Side-chain preferences of a nanobody against a Spirochaetota single-stranded DNA-binding protein

A tyrosine on a short stretch of strand was the most distinctive residue of the site, which also took in a nearby helix bearing glutamates. The target was a single-stranded DNA-binding protein from unclassified Spirochaetota, possibly one domain of it, and the binder was a 125-residue nanobody. Nothing was measured in a laboratory: every structure was computed, and every effect was judged from the predicted interface.

Target sequence: MRNFNLAIVEGRLTQDPELRYTQNGTAMCKFSIANNNAYYKDNELQEEVNFFDITTWSKLAEQCNEYLKKGRRVIINGRLRQSKWQDDEGANHSKLSIIGNQVQFLDSQNGQKNIEEQPV

Starting binder: DVQLVESGGGLVQPGGSLRLSCAASGRTSGLNIMGWFRQAPGKEREFVVAITRSGKTADAVSLEGRFTISRDNAKNTVYLQINSLRPEDTAVYYCASSGSRRLYRLVRLEPEIYWGQGTLVTVSS

Structure prediction before any mutation:
């Protein structure tokens, strides 16, 4: 049985991505994006920012690490995932993150290199 | 040819730290990636951490971020900082380098890779 799970978010990287490899040689790339929102309350502009943690795997992970850096703008299409752990004192913790299935790189067309760049 | 020389290995207590160095010499103009592998007795050589000339890094998930790499491009030298040392970190640590721009080629041991002779790190139990 498989329930529906979809997350689509846009934002800019808060710092350079972190690339890691599992023992089997599978790439994992992690980064966070800042997602900004604005709305009016009593004719005053209100702003908020949300930070979303993104994990990508395999070839997509290697592409993300190669092409992304702090400040780059992306759209992430993926799914929510909950991770759980116990700390050194035995307390239980959990955190939501997004497993990216597709990443759209929104800043690439302003550079002079997009016709000479090689696919990963 | 390229020569890689490691230094900084030795005996250390659990919980301690060590800093290893690897200097490259010879025909270094084409080297992009430098990194570290290790081999414990009776085990296969495994990836630890690597860095590109531009500063992009990758490490092994299993090492839980305890291994940090840095690089001095002017000296063609990389450094491995090992923190919170454990007895299972006992191994010969090898410096490796590749001309590839892509980290995964070193991680997957795709030719050509230049290797140092290794430096022994022993963590007493």
């Amino acid at each position: 049985m498989r329930n529906f799970n979809l997350a689509i978010v846009e934002g800019r990287l808060t710092q350079d991505p972190e690339l890691r490899y599992t023992q089997n040689g599978t790439a994992m790339c992690k980064f966070s994006i800042a997602n900004n929102n604005a709305y009016y309350k009593d004719n005053e502009l209100q702003e908020e920012v949300n930070f979303f943690d993104i994990t990508t795997w395999s070839k997509l992970a290697e592409q993300c690490n190669e092409y992304l850096k702090k400040g780059r703008r992306v759209i992430i299409n993926g799914r929510l995932r909950q991770s759980k752990w116990q700390d050194d004192e035995g307390a239980n913790h959990s955190k939501l993150s997004i497993i990216g299935n597709q990443v759209q790189f929104l800043d690439s067309q302003n550079g002079q290199k997009n016709i000479e760049e090689q696919p990963v | 040819d390229v020569q890689l020389v490691e230094s900084g290995g030795g005996l250390v207590q659990p919980g301690g730290s060590l800093r290893l160095s690897c200097a490259a010499s010879g025909r270094t103009s084409g080297l992009n990636i430098m990194g570290w592998f290790r081999q414990a007795p009776g085990k296969e050589r495994e990836f630890v951490v690597a860095i590109t000339r531009s500063g992009k890094t990758a490490d092994a998930v299993s090492l839980e971020g305890r291994f940090t790499i840095s690089r001095d491009n002017a000296k063609n030298t990389v450094y491995l900082q090992i923190n919170s040392l454990r007895p299972e970190d006992t191994a010969v640590y090898y410096c490796a380098s590749s001309g590839s721009r892509r980290l995964y080629r070193l991680v997957r041991l795709e030719p050509e890779i230049y290797w140092g002779q290794g430096t022994l790190v022993t963590v007493s139990s």

Residues were numbered sequentially along each chain, without an antibody scheme. Initially, binder F47, A58, V61, Y104 and V107 surrounded that tyrosine, target Y21, while binder K56, R102 and R108 reached the helix region. Each mutant was built from and compared with the template, the best design up to that point.

(1) If K56N/R102W/Y104H was made, the binder was predicted to bind worse. In CDR2, N56 only grazed the target, whereas lysine had hydrogen-bonded to the backbone of target N65 and L68. In CDR3, W102 exchanged a salt bridge with target E66 for packing, and H104 added a hydrogen bond to target E62. The edits' separate effects were unresolved, and the template stood.

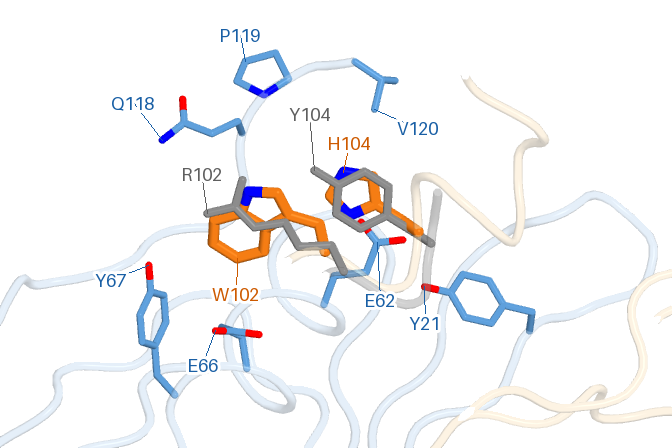
Y104H and R102W near target Y21, E62 and E66, with old side chains gray, new ones orange and target residues blue. Each close-up shows one of several predicted models, with close polar atoms joined by dashes; only those that persist from model to model count as bonds in the text.

(2) Introducing T57V/A58V/D59Y gave a large decline in predicted binding, and the mutant could not be placed reliably. Binder T57 had been peripheral, but A58 had rested against target L19 and Y21, while D59 had paired with their backbone and formed a salt bridge with target R20. Crowding and lost charge were both plausible causes.

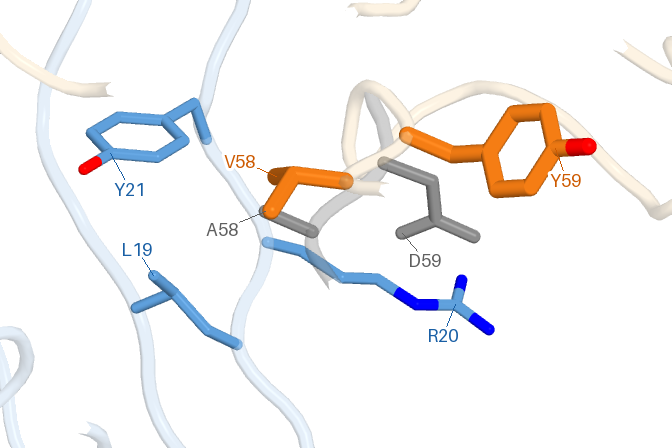
D59Y and A58V beside target L19, R20 and Y21.

(3) For K56R/R102W/L109G, modelled binding deteriorated. R56 kept the bonds to the backbone of target N65 and L68, and position 109 made no lasting contact with either side chain. W102, however, gave up the salt bridge and merely brushed target E66 and Y67, while binder V61 lost its packing on target T22.

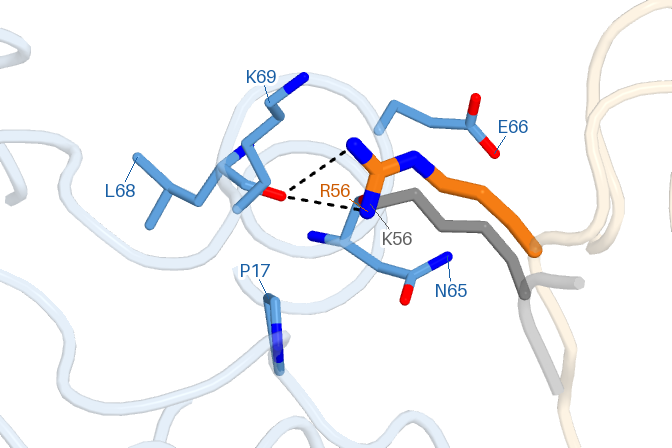
K56R near target N65, E66 and L68.

(4) With D59T/Y104L/R108M, the binder was expected to bind far worse, and no dependable complex emerged. The edits removed the side chains that had formed salt bridges with target R20 and E62, along with the ring lying against target Y21 and E62. Both ends of the interface may therefore have suffered.

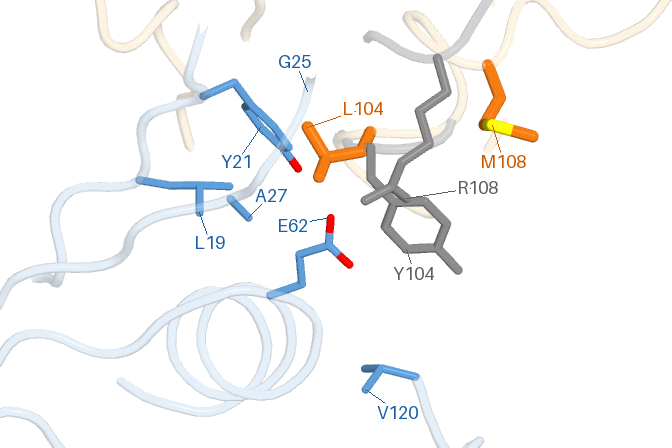
R108M and Y104L overlaid on the template's pose, near target Y21, G25 and E62.

(5) Introducing K56H/T57K/R102Y produced a decline in computed binding. H56 bonded to the backbone of target E66 instead of N65 and L68, perhaps because histidine lacked lysine's reach. K57 stayed marginal, and Y102 lay against target E66 without arginine's complementary charge.

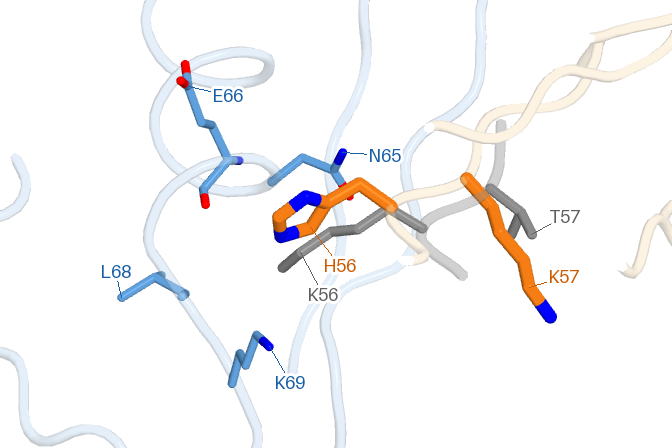
K56H and T57K near target N65, E66 and L68.

(6) For D59E/L103K/V107G, predicted binding deteriorated sharply, leaving no trustworthy pose. Glutamate preserved the charge that had faced target R20 but lengthened the side chain. Lysine put a charge where leucine had skirted target L19 and Y21, and glycine removed valine's packing on Y21. Any of these could have contributed.

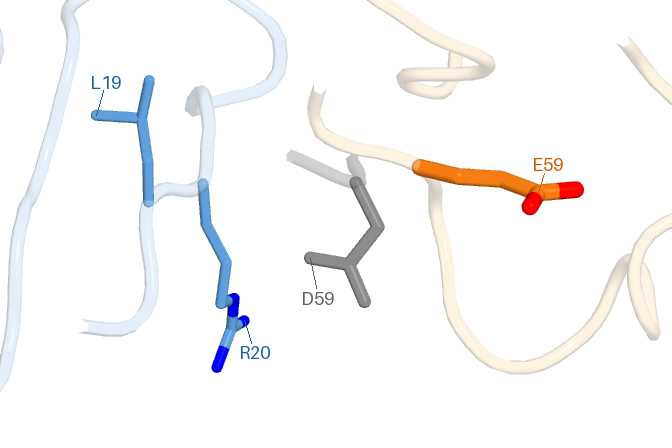
D59E beside target L19 and R20.

(7) If T52K/L103F/Y104H was made, the binder was predicted to bind better, and this mutant became the template. In CDR2, K52 formed a salt bridge with target E66, where threonine had made no steady contact. F103 packed against target L19 and Y21, which leucine had only skimmed, and H104 gained backbone hydrogen bonds with target Y21 and E62 and a side-chain bond to E62. Together these apparently outweighed the loss of the salt bridges from binder R102 and R108.

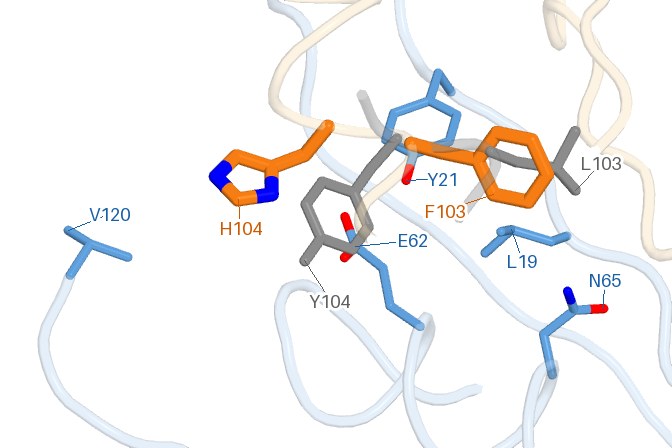
Y104H and L103F among target L19, Y21, E62 and N65.

(8) Introducing K56N alone brought a decline in modelled binding. The bonds to the backbone of target N65 and L68 vanished, leaving only a faint contact with N65. A long, positively charged donor seemed to suit the backbone carbonyls at the helix end, which asparagine was probably too short to reach.

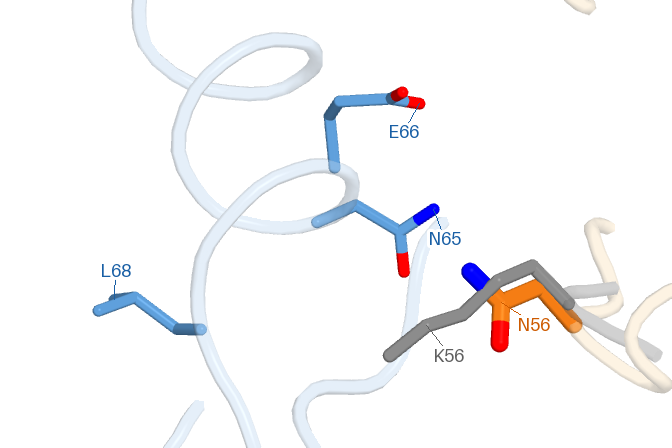
K56N near target N65, E66 and L68.

(9) For K52S/R102K/V107I, expected binding deteriorated. S52 lost the salt bridge to target E66, although K102 formed one and binder R108 regained its bridge to target E62. I107 packed on target Y21 as valine had. The contacts did not clearly explain the decline, though salt bridges may not have been interchangeable here.

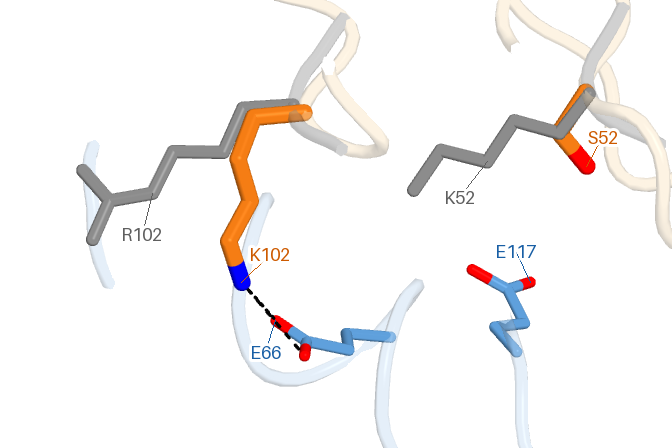
R102K and K52S near target E66 and E117, with the old binder overlaid on the new pose.

(10) With R102W alone, the binder was predicted to bind better, and the edit joined the template. Arginine had sat near the like charge of target K59, whereas tryptophan packed against target E62, E66 and P119. Binder R101 also gained a salt bridge with target E66 and a hydrogen bond to target Y67. Relieved repulsion and a broad ring probably both helped. The same edit had appeared in mutants 1 and 3, suggesting that its benefit depended on the template or had been masked by accompanying edits.

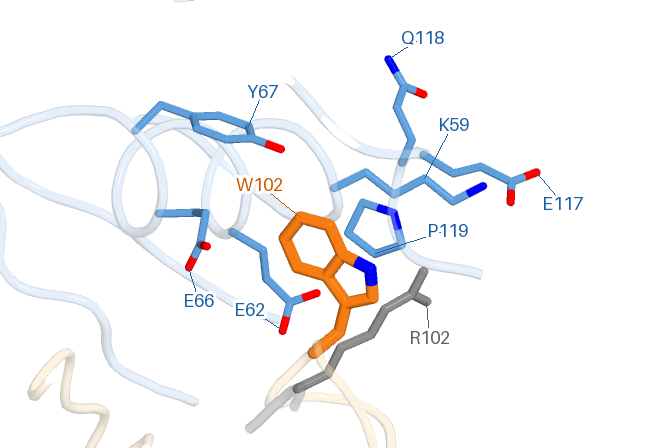
R102W among target K59, E62, E66 and P119.

(11) Introducing R101V/W102F/H104N caused a steep decline in computed binding, with no credible placement on the target. Valine could not reproduce arginine's polar contacts with target E66 and Y67, and the other edits shrank side chains that had covered target E62 and P119. CDR3 had plausibly lost much of its hold on the helix.

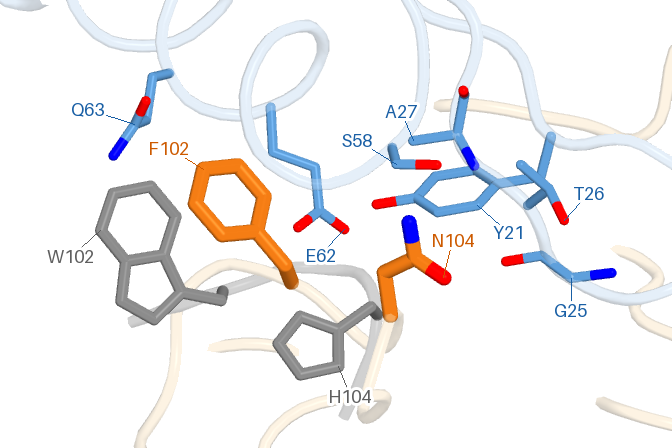
H104N and W102F near target Y21 and E62.

(12) For D59E/R101T/V107S, predicted binding deteriorated greatly. E59 nevertheless retained the backbone pairing and the salt bridge with target R20, and S107 still touched target Y21. The clearest loss was at T101, which no longer engaged target E66 or Y67, although a subtler cost from the other edits could not be excluded.

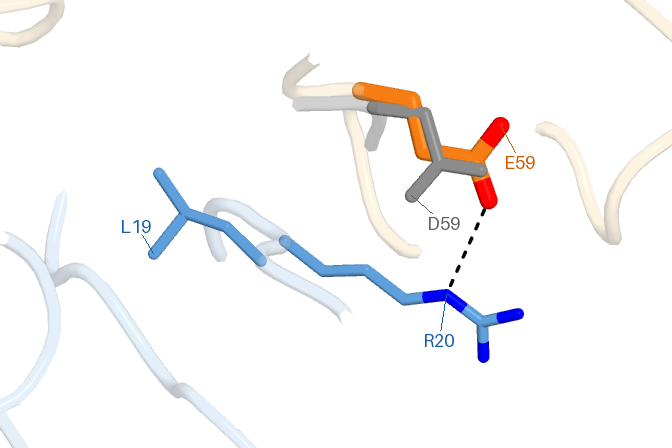
D59E next to target L19 and R20.

(13) If D59R/R101I/F103Y was made, the binder was expected to bind far worse, and its position became uncertain. R59 would have set a positive charge opposite target R20, and I101 could not form a salt bridge with target E66. Y103 added a hydroxyl to the ring that had packed on target L19 and Y21.

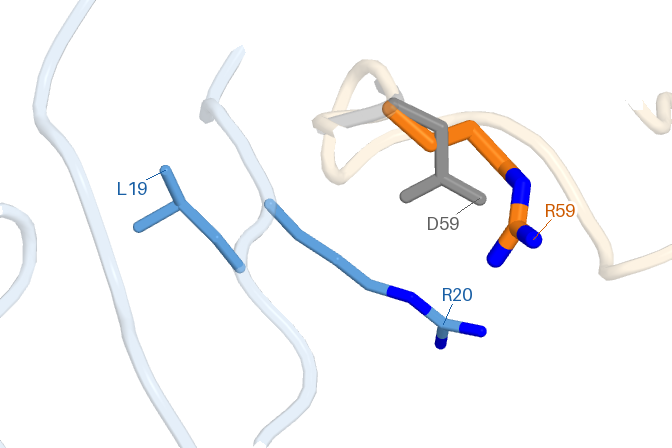
D59R overlaid on the template's pose, beside target L19 and R20.

(14) Introducing T57A/F103I/R108N led to a decline in modelled binding. A57 remained peripheral, and N108 kept arginine's hydrogen bond to the backbone of target G25. I103 still met target Y21 but no longer L19, and binder K56 stopped packing on target N65. A flat ring may have spanned the L19–Y21 surface better than a branched chain.

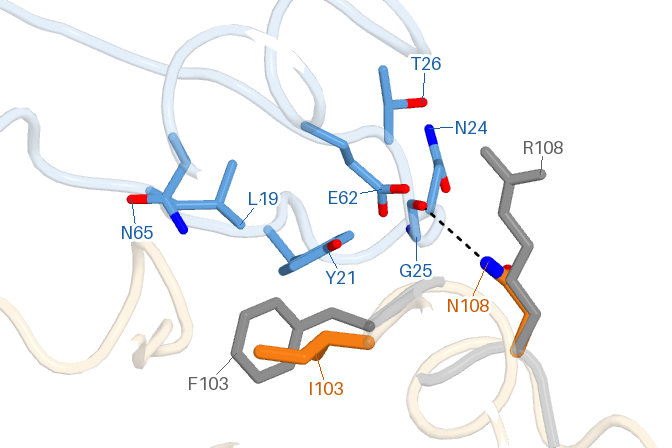
F103I and R108N near target L19, Y21 and G25.

(15) For R108Y alone, predicted binding deteriorated. Tyrosine preserved the hydrogen bond to the backbone of target G25 and even added packing there, so the contacts did not account for the result. Arginine's charge or flexibility may have mattered.

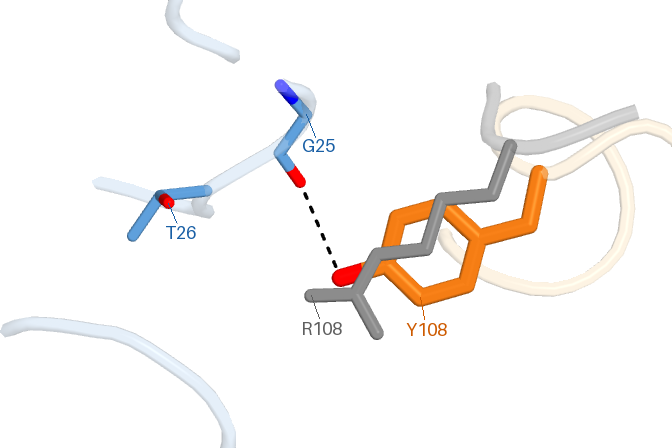
R108Y beside target G25 and T26.

(16) With A58V/D59Y/F103Y, the binder was predicted to bind far worse and found no reliable pose. As in mutant 2, bulkier residues replaced the alanine and aspartate lying along target L19 to Y21, removing the charge that complemented R20. That shared pair was the likelier cause, although F103Y was never tested alone.

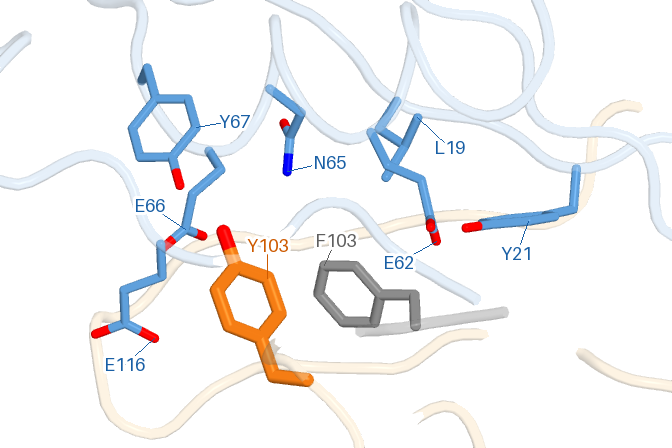
F103Y overlaid on the template's pose, near target L19, Y21 and N65.

(17) Introducing L31I/K56R/W102Y resulted in a decline in computed binding. Position 31, in CDR1, remained out of steady contact, and R56 kept its backbone bonds but ceased packing on target N65. Y102 lost tryptophan's contacts with target E62, E66 and P119, and binder H104 lost its backbone bond with E62. The smaller ring may have left CDR3 less well seated.

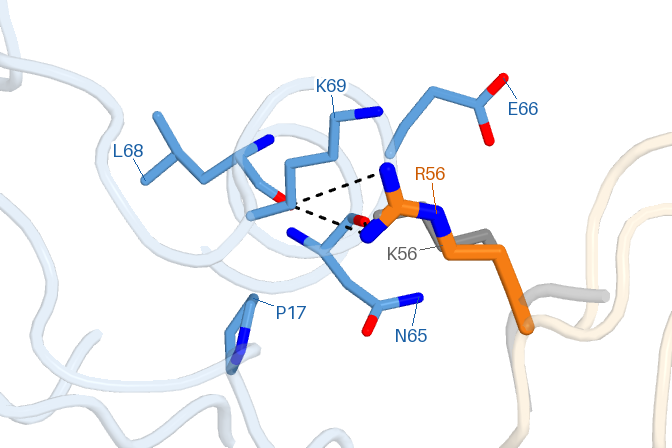
K56R beside target N65, L68 and K69.

The best design was mutant 10, carrying T52K/R102W/L103F/Y104H. Its predicted binding was far better than that of the starting binder, although the modelled interface was only moderately confident.

Final binder: DVQLVESGGGLVQPGGSLRLSCAASGRTSGLNIMGWFRQAPGKEREFVVAIKRSGKTADAVSLEGRFTISRDNAKNTVYLQINSLRPEDTAVYYCASSGSRWFHRLVRLEPEIYWGQGTLVTVSS

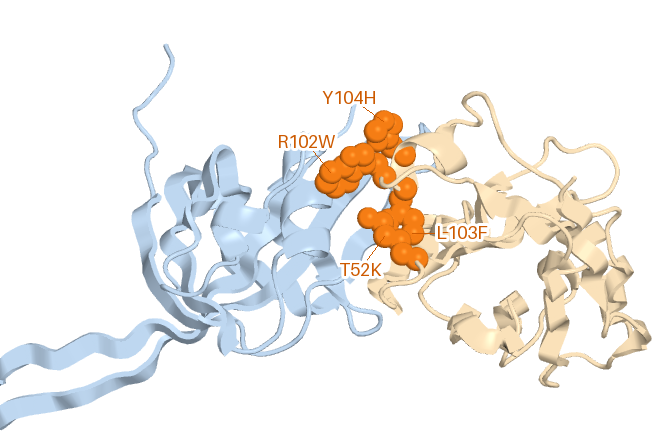
The whole final complex, with the target pale blue, the binder pale orange and side chains differing from the start as orange spheres.

Along the target's L19–Y21 strand, the predictions favored backbone pairing through binder D59 and V61, with F47, a small A58, an aromatic F103 and V107 packed around target Y21. Aspartate at 59 complemented target R20; every mutant replacing it fared far worse, though all carried other edits.

Around the helix, they favored positive side chains at binder 52 and 101 for target E66, lysine at 56 for the backbone of target N65 and L68, and histidine at 104 for target E62. Position 102 was best served by a broad tryptophan over target E62, E66 and P119, and arginine was preferred at 108, beside target G25.

Single edits argued against asparagine at binder 56, tyrosine at 108 and, in the improved template, arginine at 102 near target K59. Combined edits suggested, less directly, avoiding extra bulk at binder 58 and 59, loss of charge at 101, and smaller side chains at 102 and 103.